# Fitting a nanobody to a FAS1-like dehydratase domain

How do you cover a greasy patch of protein while satisfying the polar groups around it? Our target, a FAS1-like dehydratase domain-containing protein from Bacillales, sets leucines and a tryptophan beside exposed backbone and charged loops. A binder that displaces water here must compensate for the hydrogen bonds it breaks.

The target: MNSVRHRILMTAEWISDYAQSIEAPVQTTNGNLIAPSTMPIIFWQAFDIPWLSKGEPLLHGSQRFSYQAPITAGMTLDCELALTSKVQKDGRQGKLTFYTHTLVCKCEDELIVTAETVLIRVGDDHDEKMHNG

The starting nanobody: EVQLVESGGGLVQPGRSLTLSCAASGFTGDILSVGWYRQAPGKQRELVAAIAGGRIFYADSVKGRFTISRDNAKNSIYLQMNSLRPEDTALYYCAAHGGKPFTTYWGQGTQVTVSS

Structure prediction before any mutation:
Amino acid sequence: MNSVRHRILMTAEWISDYAQSIEAPVQTTNGNLIAPSTMPIIFWQAFDIPWLSKGEPLLHGSQRFSYQAPITAGMTLDCELALTSKVQKDGRQGKLTFYTHTLVCKCEDELIVTAETVLIRVGDDHDEKMHNG
Amino acid sequence: EVQLVESGGGLVQPGRSLTLSCAASGFTGDILSVGWYRQAPGKQRELVAAIAGGRIFYADSVKGRFTISRDNAKNSIYLQMNSLRPEDTALYYCAAHGGKPFTTYWGQGTQVTVSS
């Protein structure tokens, strides 16, 4: 399975900056900022992802989040990003390849959020040498 | 600081045309792919048209009627929508995917309403 791990510090500044960028109100709990629910999308910036190292042009297909607890400022998240599925489909406009990535973020061994991201490649799949996870 | 701003939506009659525009700013790296997505009430956001690595994709429902194009000098993405149908009614979003790792940036959307 292709996966990478990274530890992410959730700062109030980063949460504020992200909230402002998407024009979302900033919420708090016990004085700590709560990250907007879509914020795990940008955690990808923290990873060096070897199976995507060539910067291949991909399209966003879908995004799902499953929260067990809110992300708050001051948390250190232990995150794992894994390629969990690669499915090729024949469409009327040629082949589409669907890459499903799952991001699992924990704080002090407690699950905080799981994010599922589907990316799409348009055209013939000449990445048949990619390792399956 | 990355911003995508859509414009050009409106209320039109079936069979008419609209051009949507998306102005991109604030990118510090190359934009690797761009696309138009739409979301009708009660439905999931769906990919309508995209440019990725010089390849162009259209959803089956719009192929032959819609044309996506990109002006790299202006950092702008366009969607020419011809022969509009009531089922094209949706909030249309521009999206860009750039940098490493892969990150998707979204606009706020522009409403297209096709109605008699």

Numbering is sequential along each chain and follows no antibody scheme. Every structure and outcome here comes from computation, with no assay behind it.

At the start, binder Ser33 and Tyr37 hydrogen-bond to the backbone of target Leu58 and His60, respectively. The binder's CDR2 loop covers target Leu59, while CDR3 reaches target Trp44 and Gln45.

## CDR3 and its neighbors

We begin with K100G/P101L, which ranks lower than the start. Binder Lys100 has no steady partner beforehand, while Pro101 rests against target Trp44 and Gln45. The variant cannot be placed reliably. Adding glycine and removing proline may loosen the loop, but that is an inference.

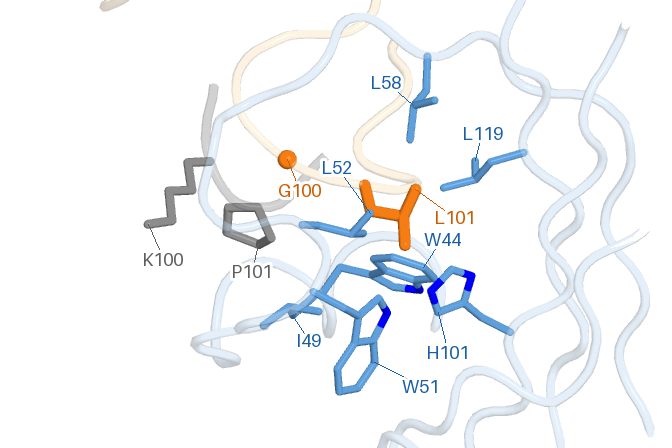
K100G/P101L overlaid on the earlier pose near target Trp44, Leu52 and Leu58, with old side chains gray, new ones orange and target residues blue. Dashes in these pictures mark polar contacts in a single prediction; the description keeps to bonds found in a majority of the models.

F57Y/T103I leaves the ranking about unchanged, so we keep the starting sequence. There, Phe57 in the binder's CDR2 lies against target Gln93, Leu96 and Val122, and Thr103 in CDR3 grazes target Gln45. With the variant's pose uncertain, contacts cannot tell us whether the replacements are neutral or cancel out.

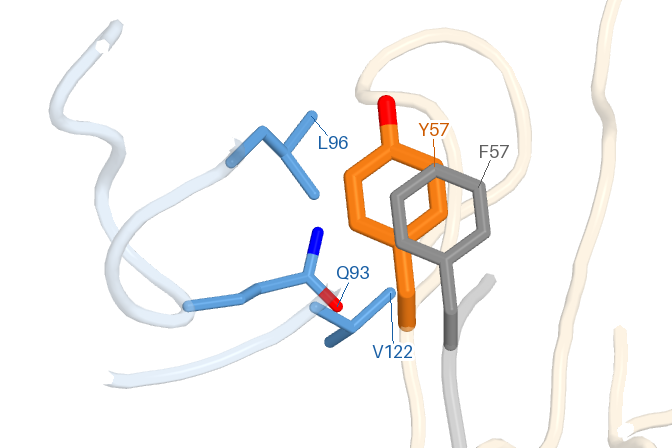
F57Y beside target Gln93, Leu96 and Val122.

G99A/T103I is strongly favored by the calculation and becomes the working design. Binder Ile103 packs against target Ile42, Trp44 and Gln45, far beyond threonine's light touch. Binder Ala99 brushes target Lys54, where glycine had no steady contact, and binder Phe102 also gains that lysine. Extra nonpolar burial is a plausible reason, though T103I brought no gain alongside F57Y, so the credit stays with the pair.

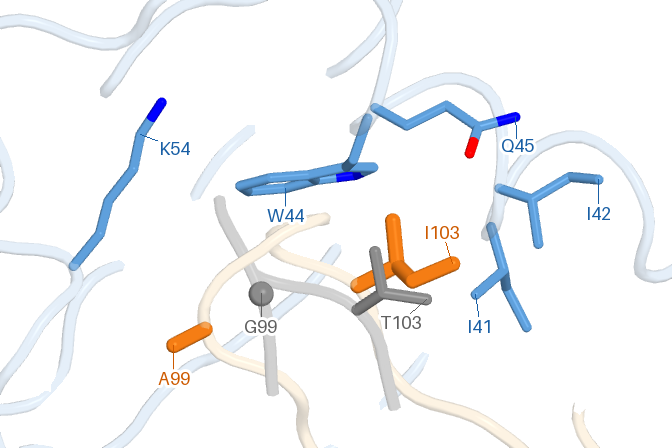
G99A/T103I with target Ile42, Trp44, Gln45 and Lys54.

With D30S/H97F, predicted affinity is higher, and we carry both forward. Position 30, in CDR1, has no steady contact either way. In CDR3, Phe97 keeps histidine's contact with target Leu58 and adds target Leu119; a nonpolar ring probably suits these leucines better. Among other adjustments, binder Thr104 gains a hydrogen bond to target His60, and binder Phe102 trades target Leu58 for Ile49.

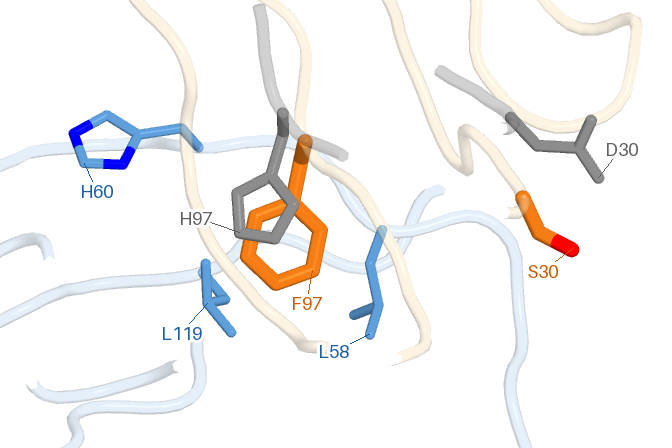
D30S/H97F, shown with target Leu58, His60 and Leu119.

## The CDR2 face

L32N/A52R/F57M is predicted to bind far worse than the working design. Beforehand, Leu32 in CDR1 touches target Leu58, binder Ala52 meets target Pro57, and binder Phe57 meets target Gln93 and Leu96. No dependable pose emerges afterward. Arginine may crowd the space alanine fills, though either other replacement could contribute.

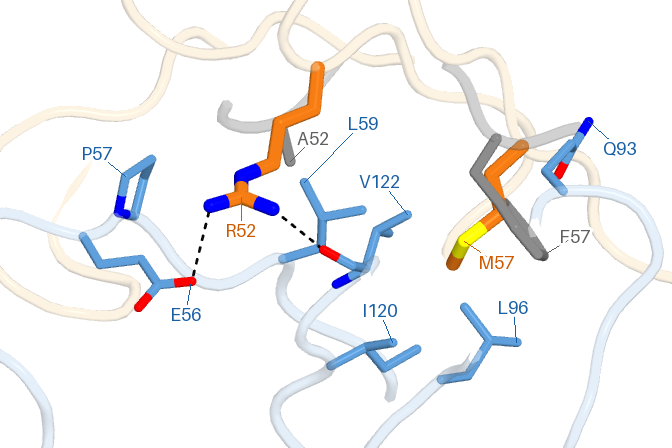
A52R/F57M near target Pro57, Leu59, Gln93 and Leu96.

R55S/F57Y/A99S ranks far lower. It shortens binder Arg55, which lies against target Val122 and Gly123, and adds hydroxyls to binder Phe57 and to Ala99, which currently lacks a steady partner. Lost packing or unsatisfied polar groups could be responsible, but the new geometry is unresolved.

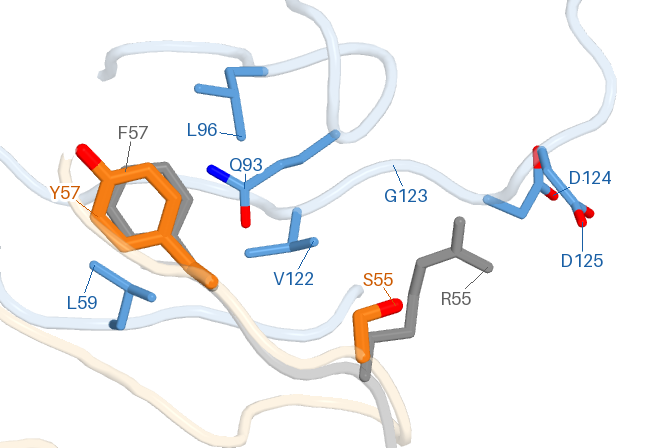
R55S/F57Y overlaid on the earlier pose near target Gln93, Leu96, Val122 and Gly123.

F57Y/G98N is strongly disfavored by the calculation. Binder Gly98 has no steady contact to lose, whereas Phe57 sits against target Gln93 and Leu96. The variant's placement is uncertain, so contacts do not settle which replacement costs more.

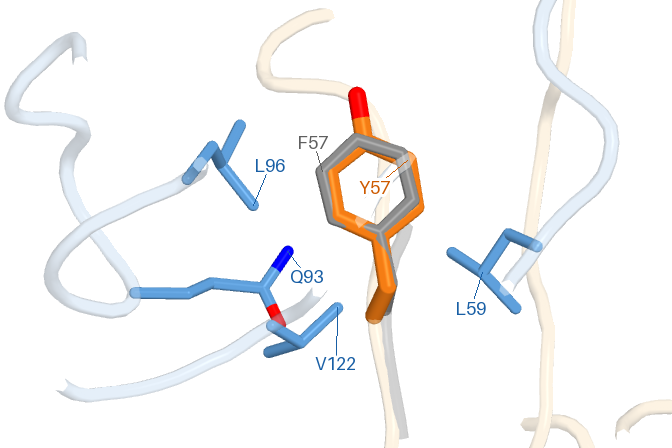
F57Y among target Leu59, Gln93, Leu96 and Val122.

## Along the target's His60 strand

G29L/G98N/T104L ranks far higher and becomes the working design. Position 29 in CDR1 remains without a steady partner, while Asn98 in CDR3 now skims target Gly55 and Glu56. Binder Leu104 gives up threonine's hydrogen bond to target His60 but still packs against it.

The pose also shifts. Binder Phe57 and Phe97 gain target Leu59, and Phe97 reaches target His60, while some contacts go, including binder Pro101 with target Gln45. Better nonpolar coverage of the strand may explain the gain, although no replacement is isolated. Since G98N is acceptable here, suspicion for the previous loss leans toward F57Y.

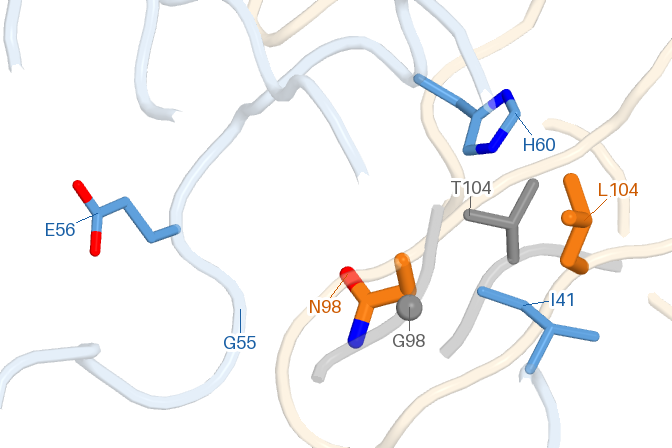
G98N/T104L with target Ile41, Gly55, Glu56 and His60.

For S33Y/R55Y/F57R, predicted affinity is far lower. In the working design, binder Ser33 bonds to the backbone of target Leu58, Arg55 forms a salt bridge with target Asp127, and Phe57 covers target Leu59 and Leu96. We have no trustworthy new pose, but the replacements plausibly disturb that bond, remove the charge pair and put a charge against leucines.

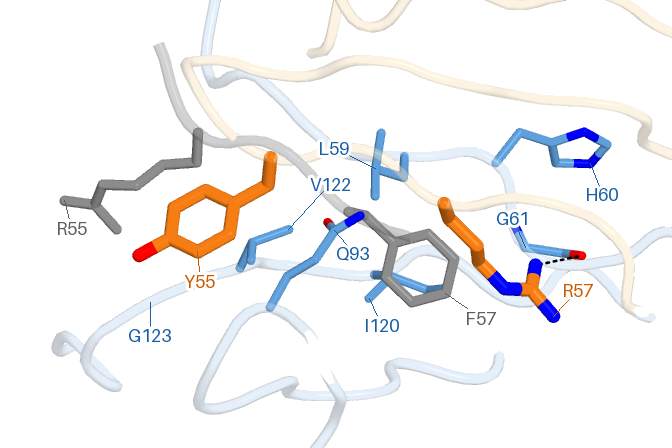
R55Y/F57R near target Leu59, Gln93 and Val122.

A50W/A99L/K100N is predicted to bind much worse. Trp50 in CDR2 contacts target Leu59, just as alanine does. Binder Leu99 turns light contacts with target Trp44, Leu52 and Leu58 into firmer packing.

But look at binder Lys100. By now it forms a salt bridge with target Asp48, hydrogen-bonds to the backbone of target Ile49, Leu52 and Gly55, and lies along that loop. Asparagine merely grazes target Lys54. Losing this network probably outweighs the added packing, though the bulkier residues may also hurt.

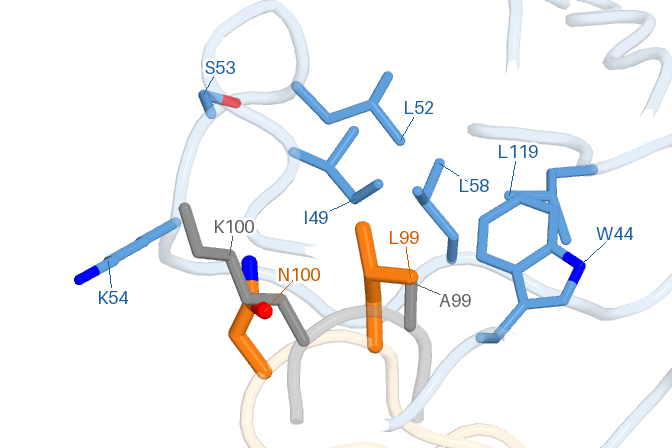
A99L/K100N with target Trp44, Ile49, Leu52, Lys54 and Leu58.

## The target's Trp44 helix and nearby leucines

S33I/F102I ranks much lower. Isoleucine lacks the hydroxyl of binder Ser33, the partner of target Leu58's backbone. It also lacks the broad ring that binder Phe102 now lays against target Ile41, Trp44 and Gln45. Either loss could matter, and the modelled pose is too uncertain to help.

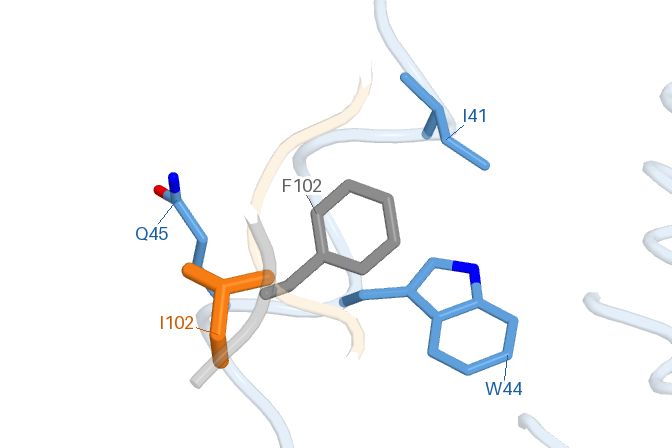
F102I beside target Ile41, Trp44 and Gln45.

S30D/F97H/A99G, which restores the starting residues at these positions, is heavily disfavored by the calculation. Binder Ser30 has no steady partner, but Phe97 spans target Leu58, Leu59, His60 and Leu119, and binder Ala99 lightly touches target Trp44 and nearby leucines. The variant has no settled placement. A more polar ring and a more flexible loop are likely costs, consistent with the earlier gains.

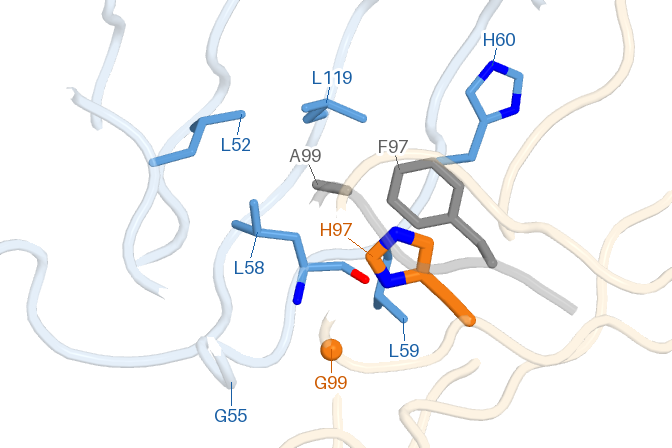
F97H/A99G near target Leu52, Leu58, Leu59, His60 and Leu119.

With F97Y/K100F/L104Y, predicted affinity falls sharply. Phenylalanine cannot reproduce binder Lys100's salt bridge to target Asp48, and the tyrosines add bulk and hydroxyls where binder Phe97 and Leu104 meet target His60. These are possible explanations only, since the new contacts cannot be assigned.

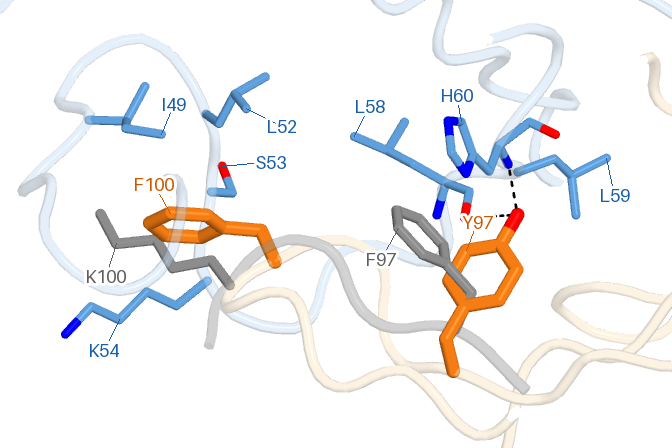
F97Y/K100F with target Ile49, Leu52, Lys54, Leu58 and His60.

R55S/F102L/L104T ranks far below the working design. It removes the binder's charge facing target Asp127, its ring against target Trp44 and its leucine on target His60. No reliable pose results, and we cannot apportion the loss among these patches.

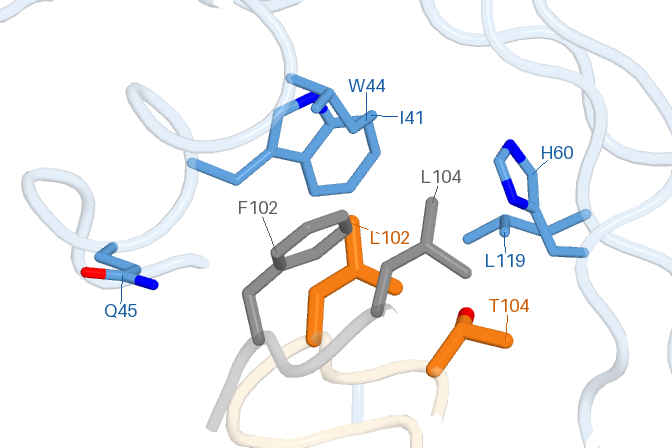
F102L/L104T near target Ile41, Trp44, Gln45 and His60.

A52M/F102I is predicted to bind far worse. Binder Ala52 fits against target Pro57 and Leu59, where methionine may be too long, and binder Phe102 again loses the ring that covers the helix. The pose is unresolved, but every variant that enlarges position 52 or replaces Phe102 fares poorly, always alongside other changes.

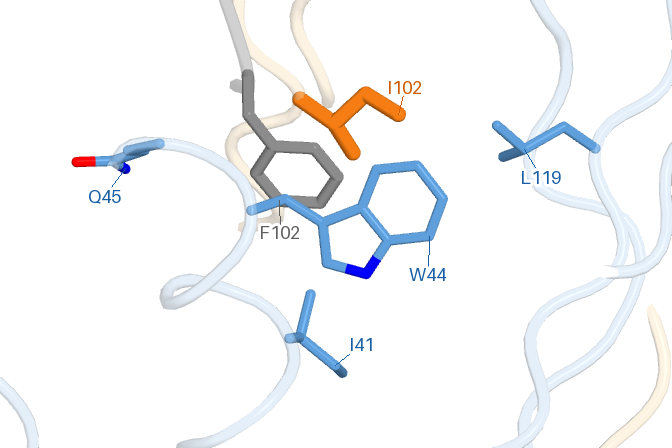
F102I with target Ile41, Trp44, Gln45 and Leu119.

## The whole interface

The best design carries G29L/D30S/H97F/G98N/G99A/T103I/T104L. It ranks far above the start, and its interface is predicted with confidence.

Its sequence: EVQLVESGGGLVQPGRSLTLSCAASGFTLSILSVGWYRQAPGKQRELVAAIAGGRIFYADSVKGRFTISRDNAKNSIYLQMNSLRPEDTALYYCAAFNAKPFILYWGQGTQVTVSS

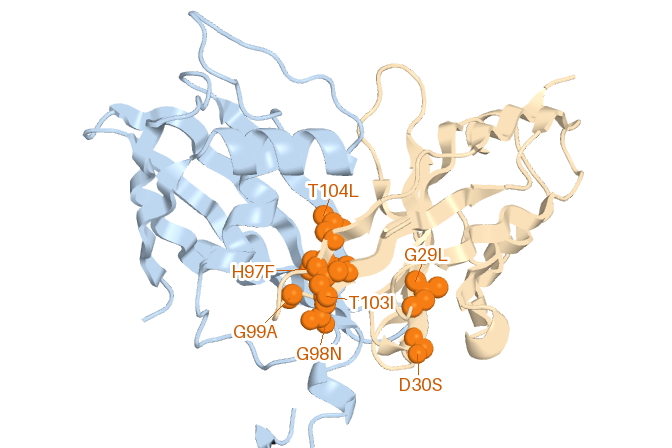
The final complex, with the target pale blue, the binder pale orange and side chains that differ from the start as orange spheres.

So what does this target want? The predictions favor nonpolar cover over its Leu59 and His60 strand, supplied by binder Phe57, Phe97 and Leu104, with small alanines at 50 and 52. They also favor an aromatic Phe102 against the target helix. Binder Ala99 and Ile103 arrive together with a large gain, though neither is a main contact in the final model.

Around that packing, the favored design pairs its polar groups. Binder Ser33 and Tyr37 bond to target backbone, Arg55 meets target Asp127, and Lys100 engages target Asp48 and the adjoining loop.

Because the replacements come in groups, advice on any one position is an inference. Still, the predictions argue against bulk at binder positions 33, 50 and 52, polar groups at 57 and 97, and removing the ring at 102. They favor keeping positive charges at 55 and 100, where the target offers an aspartate to each.